Scientist: The target is a DUF2199 domain-containing protein from Alphaproteobacteria: MTSSERVFEYTCVCCGIPCKGTPAFGYDMPIEVMDIPEDERLERVWLDADICAIDDRQFFVKGLLDIPVQGVKEPLSWGLWVTQTEEELNAYEDTRGSDRTGVVTRGQITVTMPGYHCLDQSGKNHRLSCELIGQPCGLRPIINLHPSKHILYRDHKFGISWDRAIELVARVPHH

The starting minibinder is: MKFSMRPEDPPDHPRIWKAVRLLRKYFRSKGLKLLGWNVEVLGEREANAYFLVRTPEGEEVELEYYLIV

Folding the sequences together gives this model.
């Protein structure tokens, strides 16, 4: 990978706004919440900036998945919701305001991102196993995907070209 | 899906939010249906929390908690 100092630049196709810097894409909630009627979410869902609990039975912590871009200092980043056990979510809540270096848990992400989304044989979104790796104070956990044949793993591990990065950014809806 | 140029920072006052989440879980275990809630943060570890709940008998009750966490 070339260590050039290029700054990623692009123009949003939908609104024409020029942007500099590698974009970071974030999901406000796990996709599982979207299947819950809005008038039931107050009772059934706890959601804040980095944790989610559904029916006190499904638990998630938000992490960052980086996709390196060849020749660019900053990777593309995706804010993705990683499944956790109740115990893991509780421990995260106890420590999310402090240095979490050395804390590693396991979970799964659901792949819905443009350019990576495809359905499995049962017509469902792919789920990929990963580690969720704690970071110093003020930083979200990092997602490290377990090896698989899914193209997301390959792109995460080996990076992508400028041209592919532009194509991916173009697929993501703007504000 | 919301597009964002940068992931949000972790929330302020995490001990307060955990306490609120656990209170909501406790209410559910007692058969109370949560209709609304609000939190007034008073300091890093101090808050007033308000909950509107419906009892199993159908009565709407407002609950207030002073939290030190």
């Amino acid at each position: 990978m070339t260590s050039s100092e290029r700054v990623f630049e692009y123009t949003c196709v939908c609104c024409g706004i020029p942007c500099k810097g590698t974009p970071a894409f974030g999901y406000d909630m796990p996709i599982e919440v979207m299947d819950i009627p809005e008038d039931e979410r107050l009772e059934r869902v706890w959601l804040d900036a980095d944790i989610c609990a559904i029916d006190d039975r499904q638990f998630f912590v938000k992490g960052l998945l980086d996709i390196p871009v060849q020749g660019v200092k900053e990777p593309l980043s995706w804010g993705l919701w990683v499944t956790q056990t109740e115990e893991e979510l509780n421990a995260y809540e106890d420590t999310r305001g402090s240095d979490r270096t050395g804390v590693v848990t396991r979970g799964q992400i659901t792949v819905t991102m443009p350019g990576y989304h495809c359905l499995d044989q049962s017509g469902k979104n792919h789920r990929l196993s990963c580690e969720l790796i704690g970071q110093p104070c003020g930083l979200r956990p990092i997602i490290n995907l377990h090896p698989s044949k899914h193209i997301l793993y390959r792109d995460h591990k080996f990076g992508i070209s400028w041209d592919r990065a532009i194509e991916l950014v173009a697929r993501v809806p703007h504000h | 899906m919301k597009f964002s140029m940068r992931p949000e920072d972790p929330p302020d006052h995490p001990r307060i939010w955990k306490a609120v989440r656990l209170l909501r879980k406790y209410f559910r275990s007692k058969g109370l249906k949560l209709l609304g809630w609000n939190v007034e943060v008073l300091g890093e570890r101090e808050a007033n929390a308000y909950f509107l709940v419906r009892t199993p008998e159908g009565e709407e009750v407002e609950l207030e908690y002073y939290l030190i966490v």

All structures and binding effects here are predicted, not measured.

What happens with binder mutations P to G at position 11, P to R at position 14 and K to R at position 18?

Colleague: Predicted binding is weaker. The prolines lie against target R96, and binder K18 forms a salt bridge with target D94. The variant has no reliable placement, and no single mutation can be blamed.

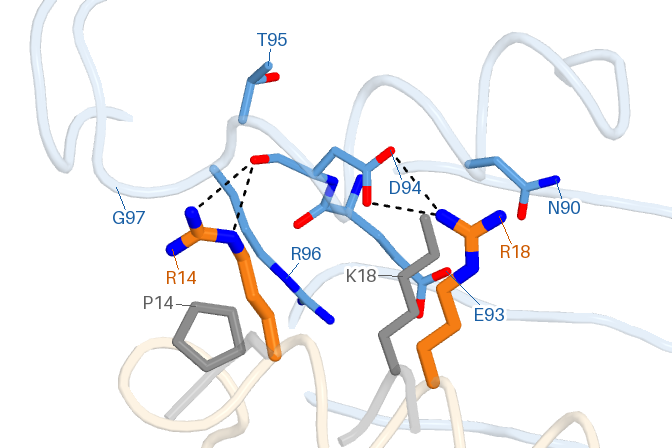
K to R at position 18 and P to R at position 14 (old gray, new orange), near target E93, D94 and R96 (blue). Here and below, any dashes link polar atoms that lie close in one sampled model; the text follows the consensus of the predictions, so the two can differ.

Scientist: And R to V at position 21?

Colleague: It ranks worse than the start. The arginine touches target W46, hydrogen-bonds to N90 and pairs with E93. Valine cannot supply those polar bonds, a likely cause, though its pose is uncertain.

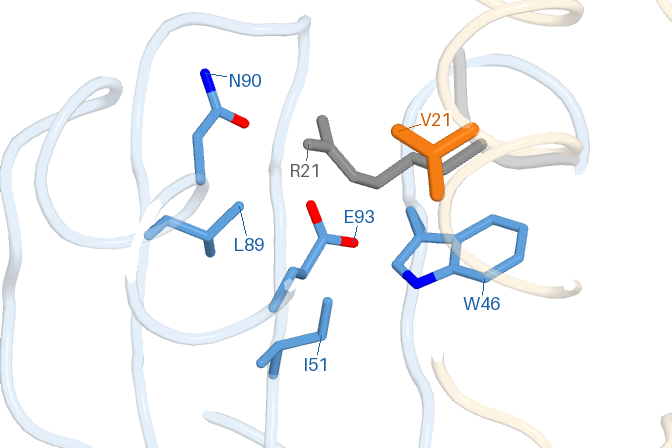
R to V at position 21, overlaid on the earlier pose near target W46, N90 and E93.

Scientist: What about V to W at position 20?

Colleague: That also ranks worse. Valine rests against target W46. Tryptophan may be too bulky there, but no dependable pose confirms it.

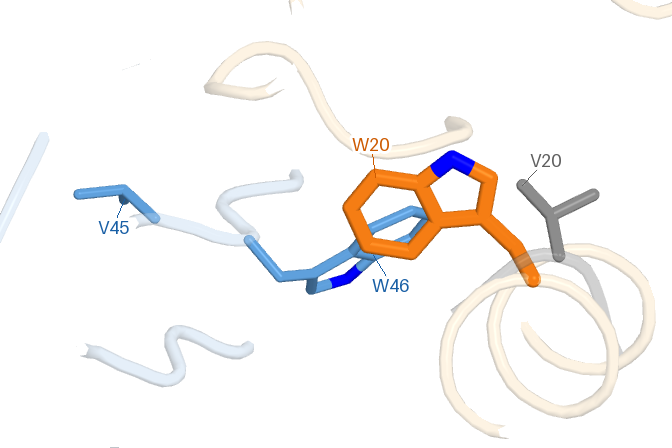
V to W at position 20, overlaid on the earlier pose beside target V45 and W46.

Scientist: How does L to K at position 34 fare?

Colleague: Predicted binding is stronger, making this the best design so far. On the binder's strand, leucine only grazes target L42 and E43. Lysine forms a salt bridge with E43, so complementary charge probably helps.

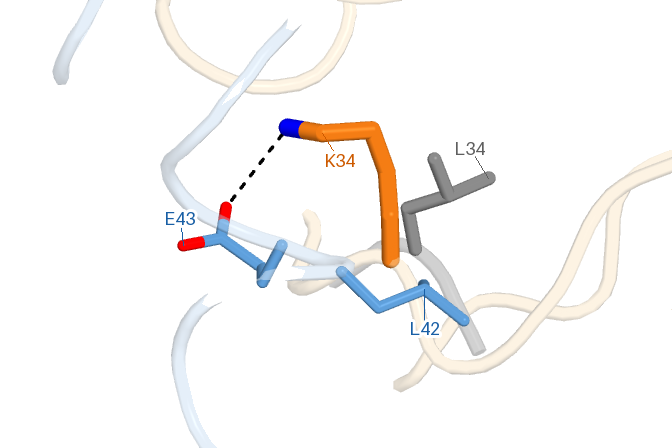
L to K at position 34, near target L42 and E43.

Scientist: What if we add P to R at position 10?

Colleague: It ranks better and is kept. The loop proline hardly reaches target D50, whereas arginine lies against it and hydrogen-bonds to target Y92 and the backbones of R96 and L139. Its reach may help, although the binder also shifts, bringing its M5 against target R140.

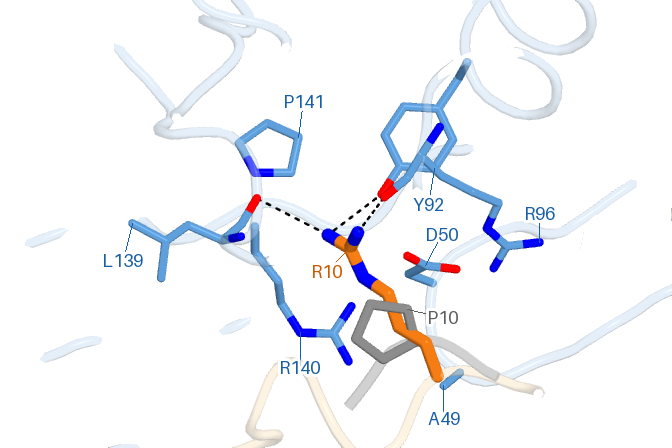
P to R at position 10, near target D50, Y92, R96 and L139.

Scientist: And R to H at position 28?

Colleague: Predicted binding is far weaker. This helix arginine makes salt bridges with target E43, D55 and D56. Shorter, mostly neutral histidine presumably cannot replace them in this design, though its placement is unresolved.

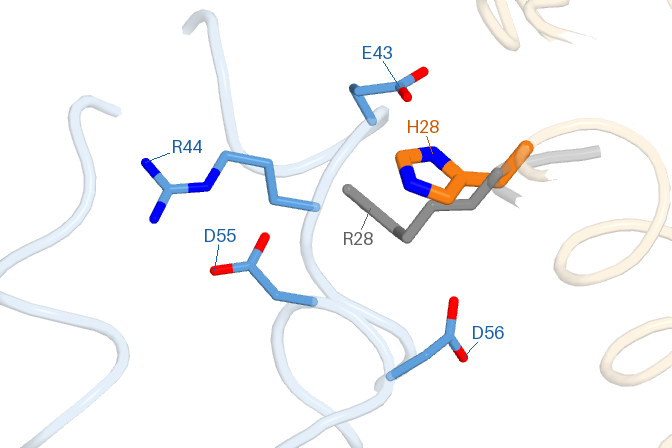
R to H at position 28, near target E43, D55 and D56.

Scientist: How about P to H at position 7, K to E at position 18 and G to L at position 36?

Colleague: The combination ranks far worse, with no trustworthy pose. Beforehand, binder P7 touches target G138 and L139, binder K18 pairs with target D94, and binder G36 skims target L42. Glutamate could repel D94, but this round cannot isolate that.

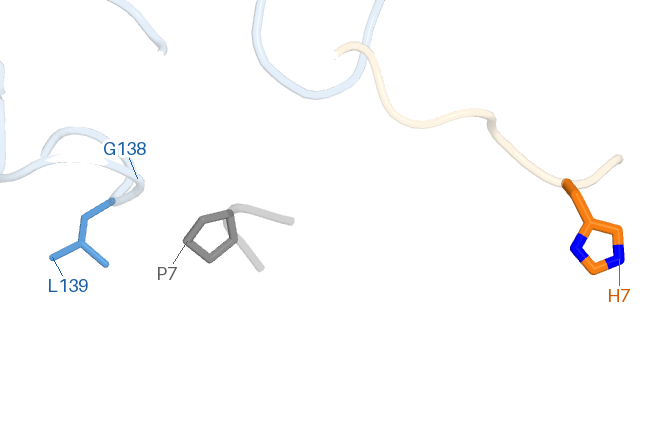
P to H at position 7, overlaid on the earlier pose near target G138 and L139.

Scientist: What does K to Q at position 30 do?

Colleague: The ranking is essentially unchanged, so lysine stays. Neither side chain holds a steady target contact, although the pose moves and binder M5 and W37 stop resting on target R140 and L42, respectively.

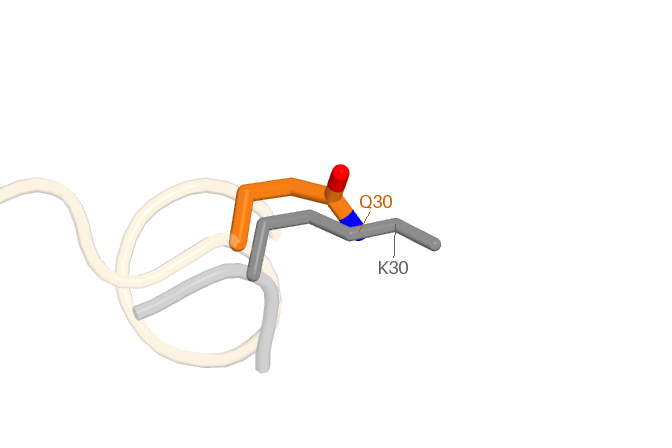
K to Q at position 30, with no target residue close enough to draw.

Scientist: And P to H at position 11, P to D at position 14 and K to H at position 34?

Colleague: Modelled binding is much weaker. Positions 11 and 14 still touch target R96, with histidine adding a hydrogen bond to target D50 and aspartate a salt bridge to R96. However, position 34 loses its salt bridge to target E43, and binder R28 approaches the positive target R44. Such costs may outweigh the new bonds.

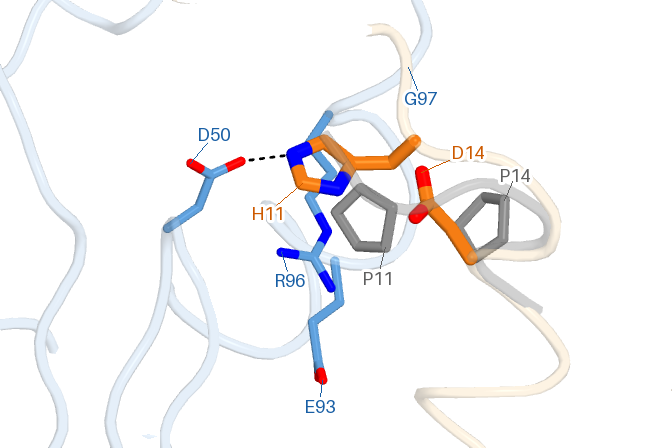
P to H at position 11 and P to D at position 14 near target D50 and R96, with the old binder overlaid on the new pose.

Scientist: What about V to S at position 20?

Colleague: It ranks far worse and cannot be placed reliably. Small, polar serine would cover target W46 poorly. With tryptophan also unfavorable, this spot seems to suit a compact hydrophobic side chain.

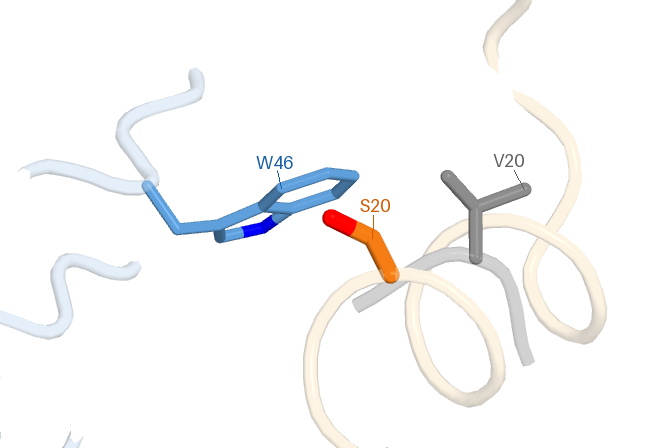
V to S at position 20, overlaid on the earlier pose beside target W46.

Scientist: Take M to V at position 5, K to S at position 25 and L to V at position 35.

Colleague: Predicted binding is far weaker. Position 5 loses target K62 and R140, position 25 loses its salt bridge to target E86, and position 35 no longer brushes target L42. The pose shifts, and binder K34 loses its salt bridge too. Any of these could contribute.

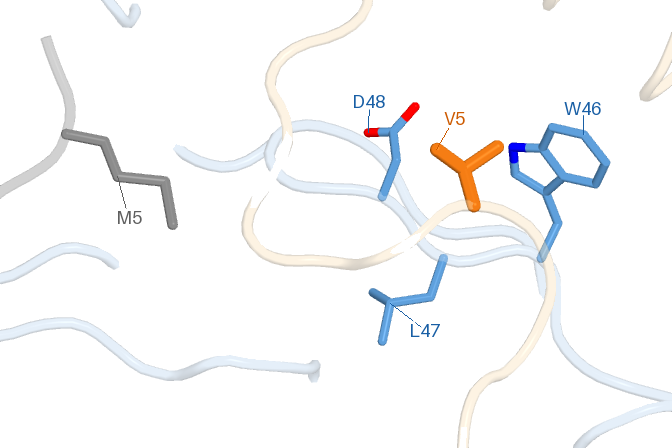
M to V at position 5 near target W46, L47 and D48, with the old binder overlaid on the new pose.

Scientist: And R to K at position 21?

Colleague: That ranks far worse, leaving the pose uncertain. Since lysine and valine both fall short, charge alone seems insufficient. Arginine's broad, flat tip may be what engages target W46, N90 and E93 together.

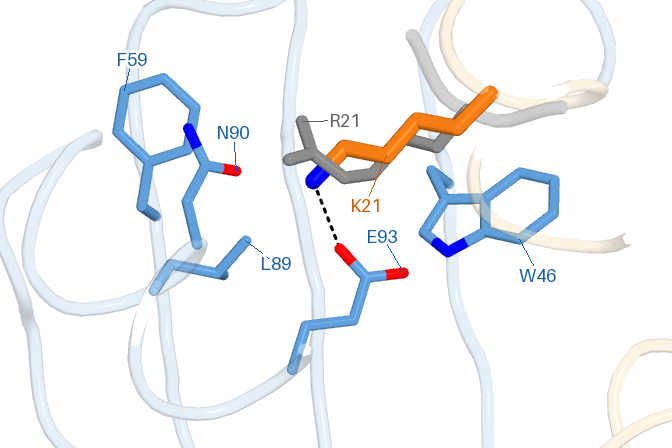
R to K at position 21, near target W46, N90 and E93.

Scientist: What about R to H at position 28, K to V at position 34 and W to F at position 37?

Colleague: Predicted binding is stronger, and all three carry forward. Histidine trades arginine's salt bridges for a hydrogen bond to target D56, valine lets go of target E43, and phenylalanine keeps target W46 but not L42. The binder repositions: its M5 meets target L42, its P7 meets target W46, and its D9 bonds backbone to backbone with target A49. That may compensate, but no mutation earns individual credit. Histidine alone ranks far worse, so context matters.

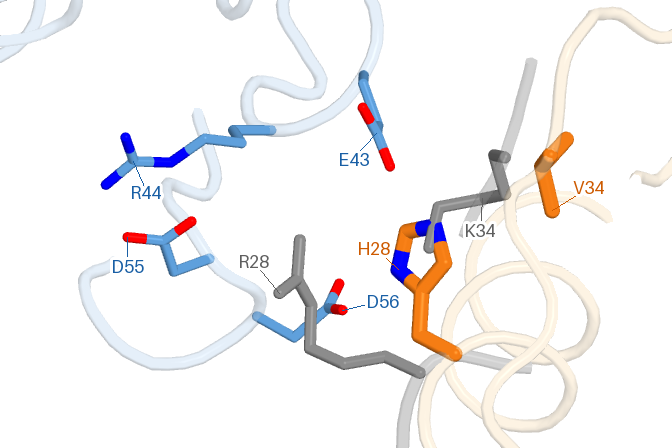
R to H at position 28 and K to V at position 34, near target E43 and D56.

Scientist: From there, R to P at position 10, H to P at position 13 and H to R at position 28?

Colleague: This ranks worse than the best design so far. Position 28 regains a salt bridge to target D56, but position 10 loses its own to target D50, and binder D9 sits near the like-charged target D48. Position 13 has no stable contact either way. The loop changes may outweigh the restored bridge.

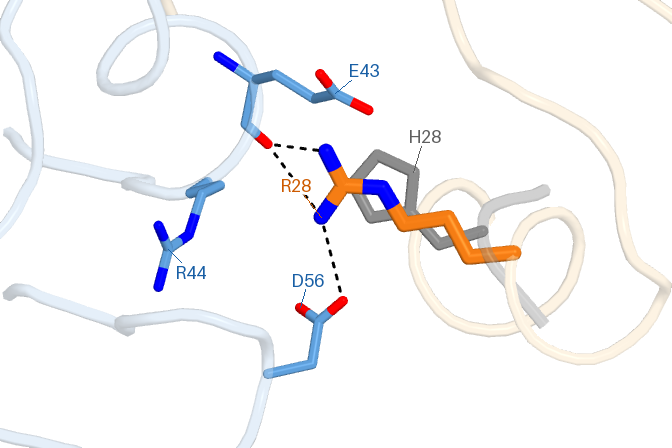
H to R at position 28, near target E43, R44 and D56.

Scientist: How does W to Y at position 17 fare?

Colleague: Computed binding is far weaker. Tryptophan sits against target W46, while tyrosine scarcely reaches it, suggesting that the larger ring surface matters.

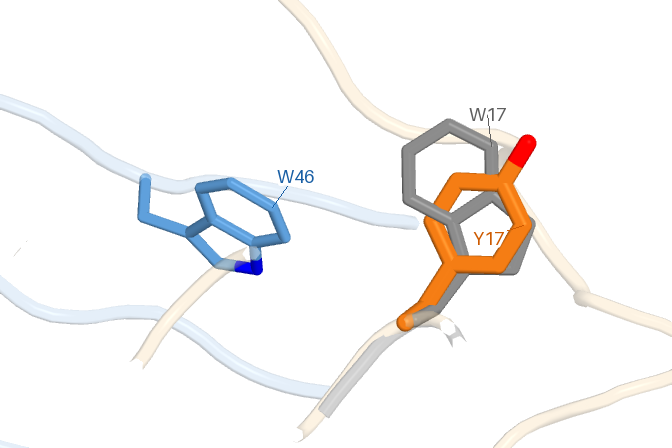
W to Y at position 17, beside target W46.

Scientist: And K to R at position 33?

Colleague: It ranks about level, so lysine stays. Arginine turns a simple contact with target E43 into a salt bridge; the contacts don't explain why that brings no gain.

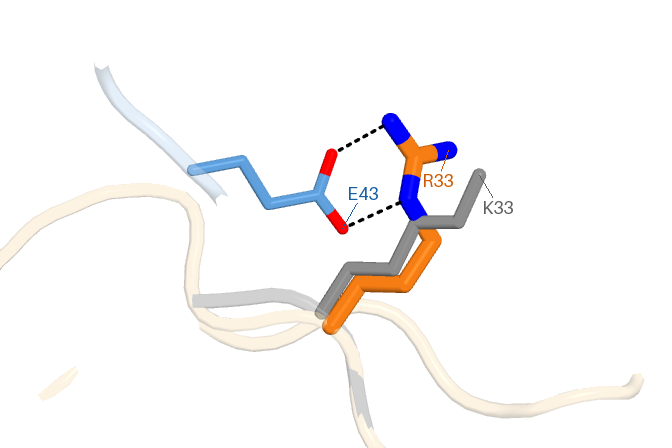
K to R at position 33, beside target E43.

Scientist: Which design is best overall?

Colleague: The one from round 13, which ranks far better than the start and has a confidently predicted interface. It carries P to R at position 10, R to H at position 28, L to V at position 34 and W to F at position 37.

Its sequence is: MKFSMRPEDRPDHPRIWKAVRLLRKYFHSKGLKVLGFNVEVLGEREANAYFLVRTPEGEEVELEYYLIV

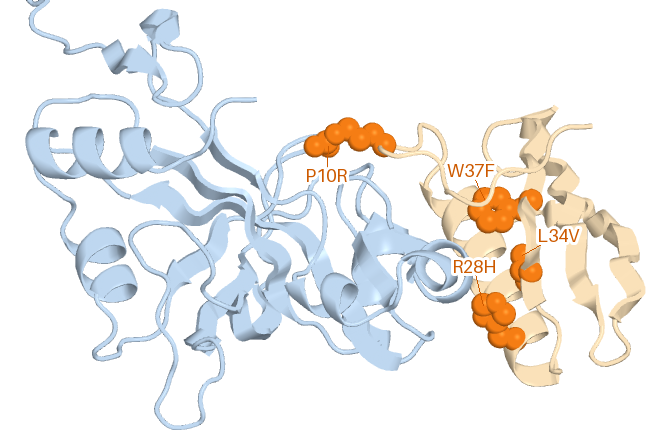
The final complex, with the target pale blue, the binder pale orange and side chains that differ from the start as orange spheres.

Scientist: What does this target want from a binder?

Colleague: The predictions favor surrounding target W46 with a large aromatic at binder position 17, a compact hydrophobic residue at 20 and arginine at 21, which also engages target N90 and E93. Binder P7, R24 and F37 join that cluster. Around it, they favor positive side chains facing acidic ones: binder R10, K18 and K25 meet target D50, D94 and E86, respectively, though only position 10 is tested alone.

They argue against shrinking position 17, making 20 bulky or polar, or replacing arginine at 21, even with lysine. Positions 28, 34 and 37 are best judged together, and an extra salt bridge does not guarantee stronger predicted binding.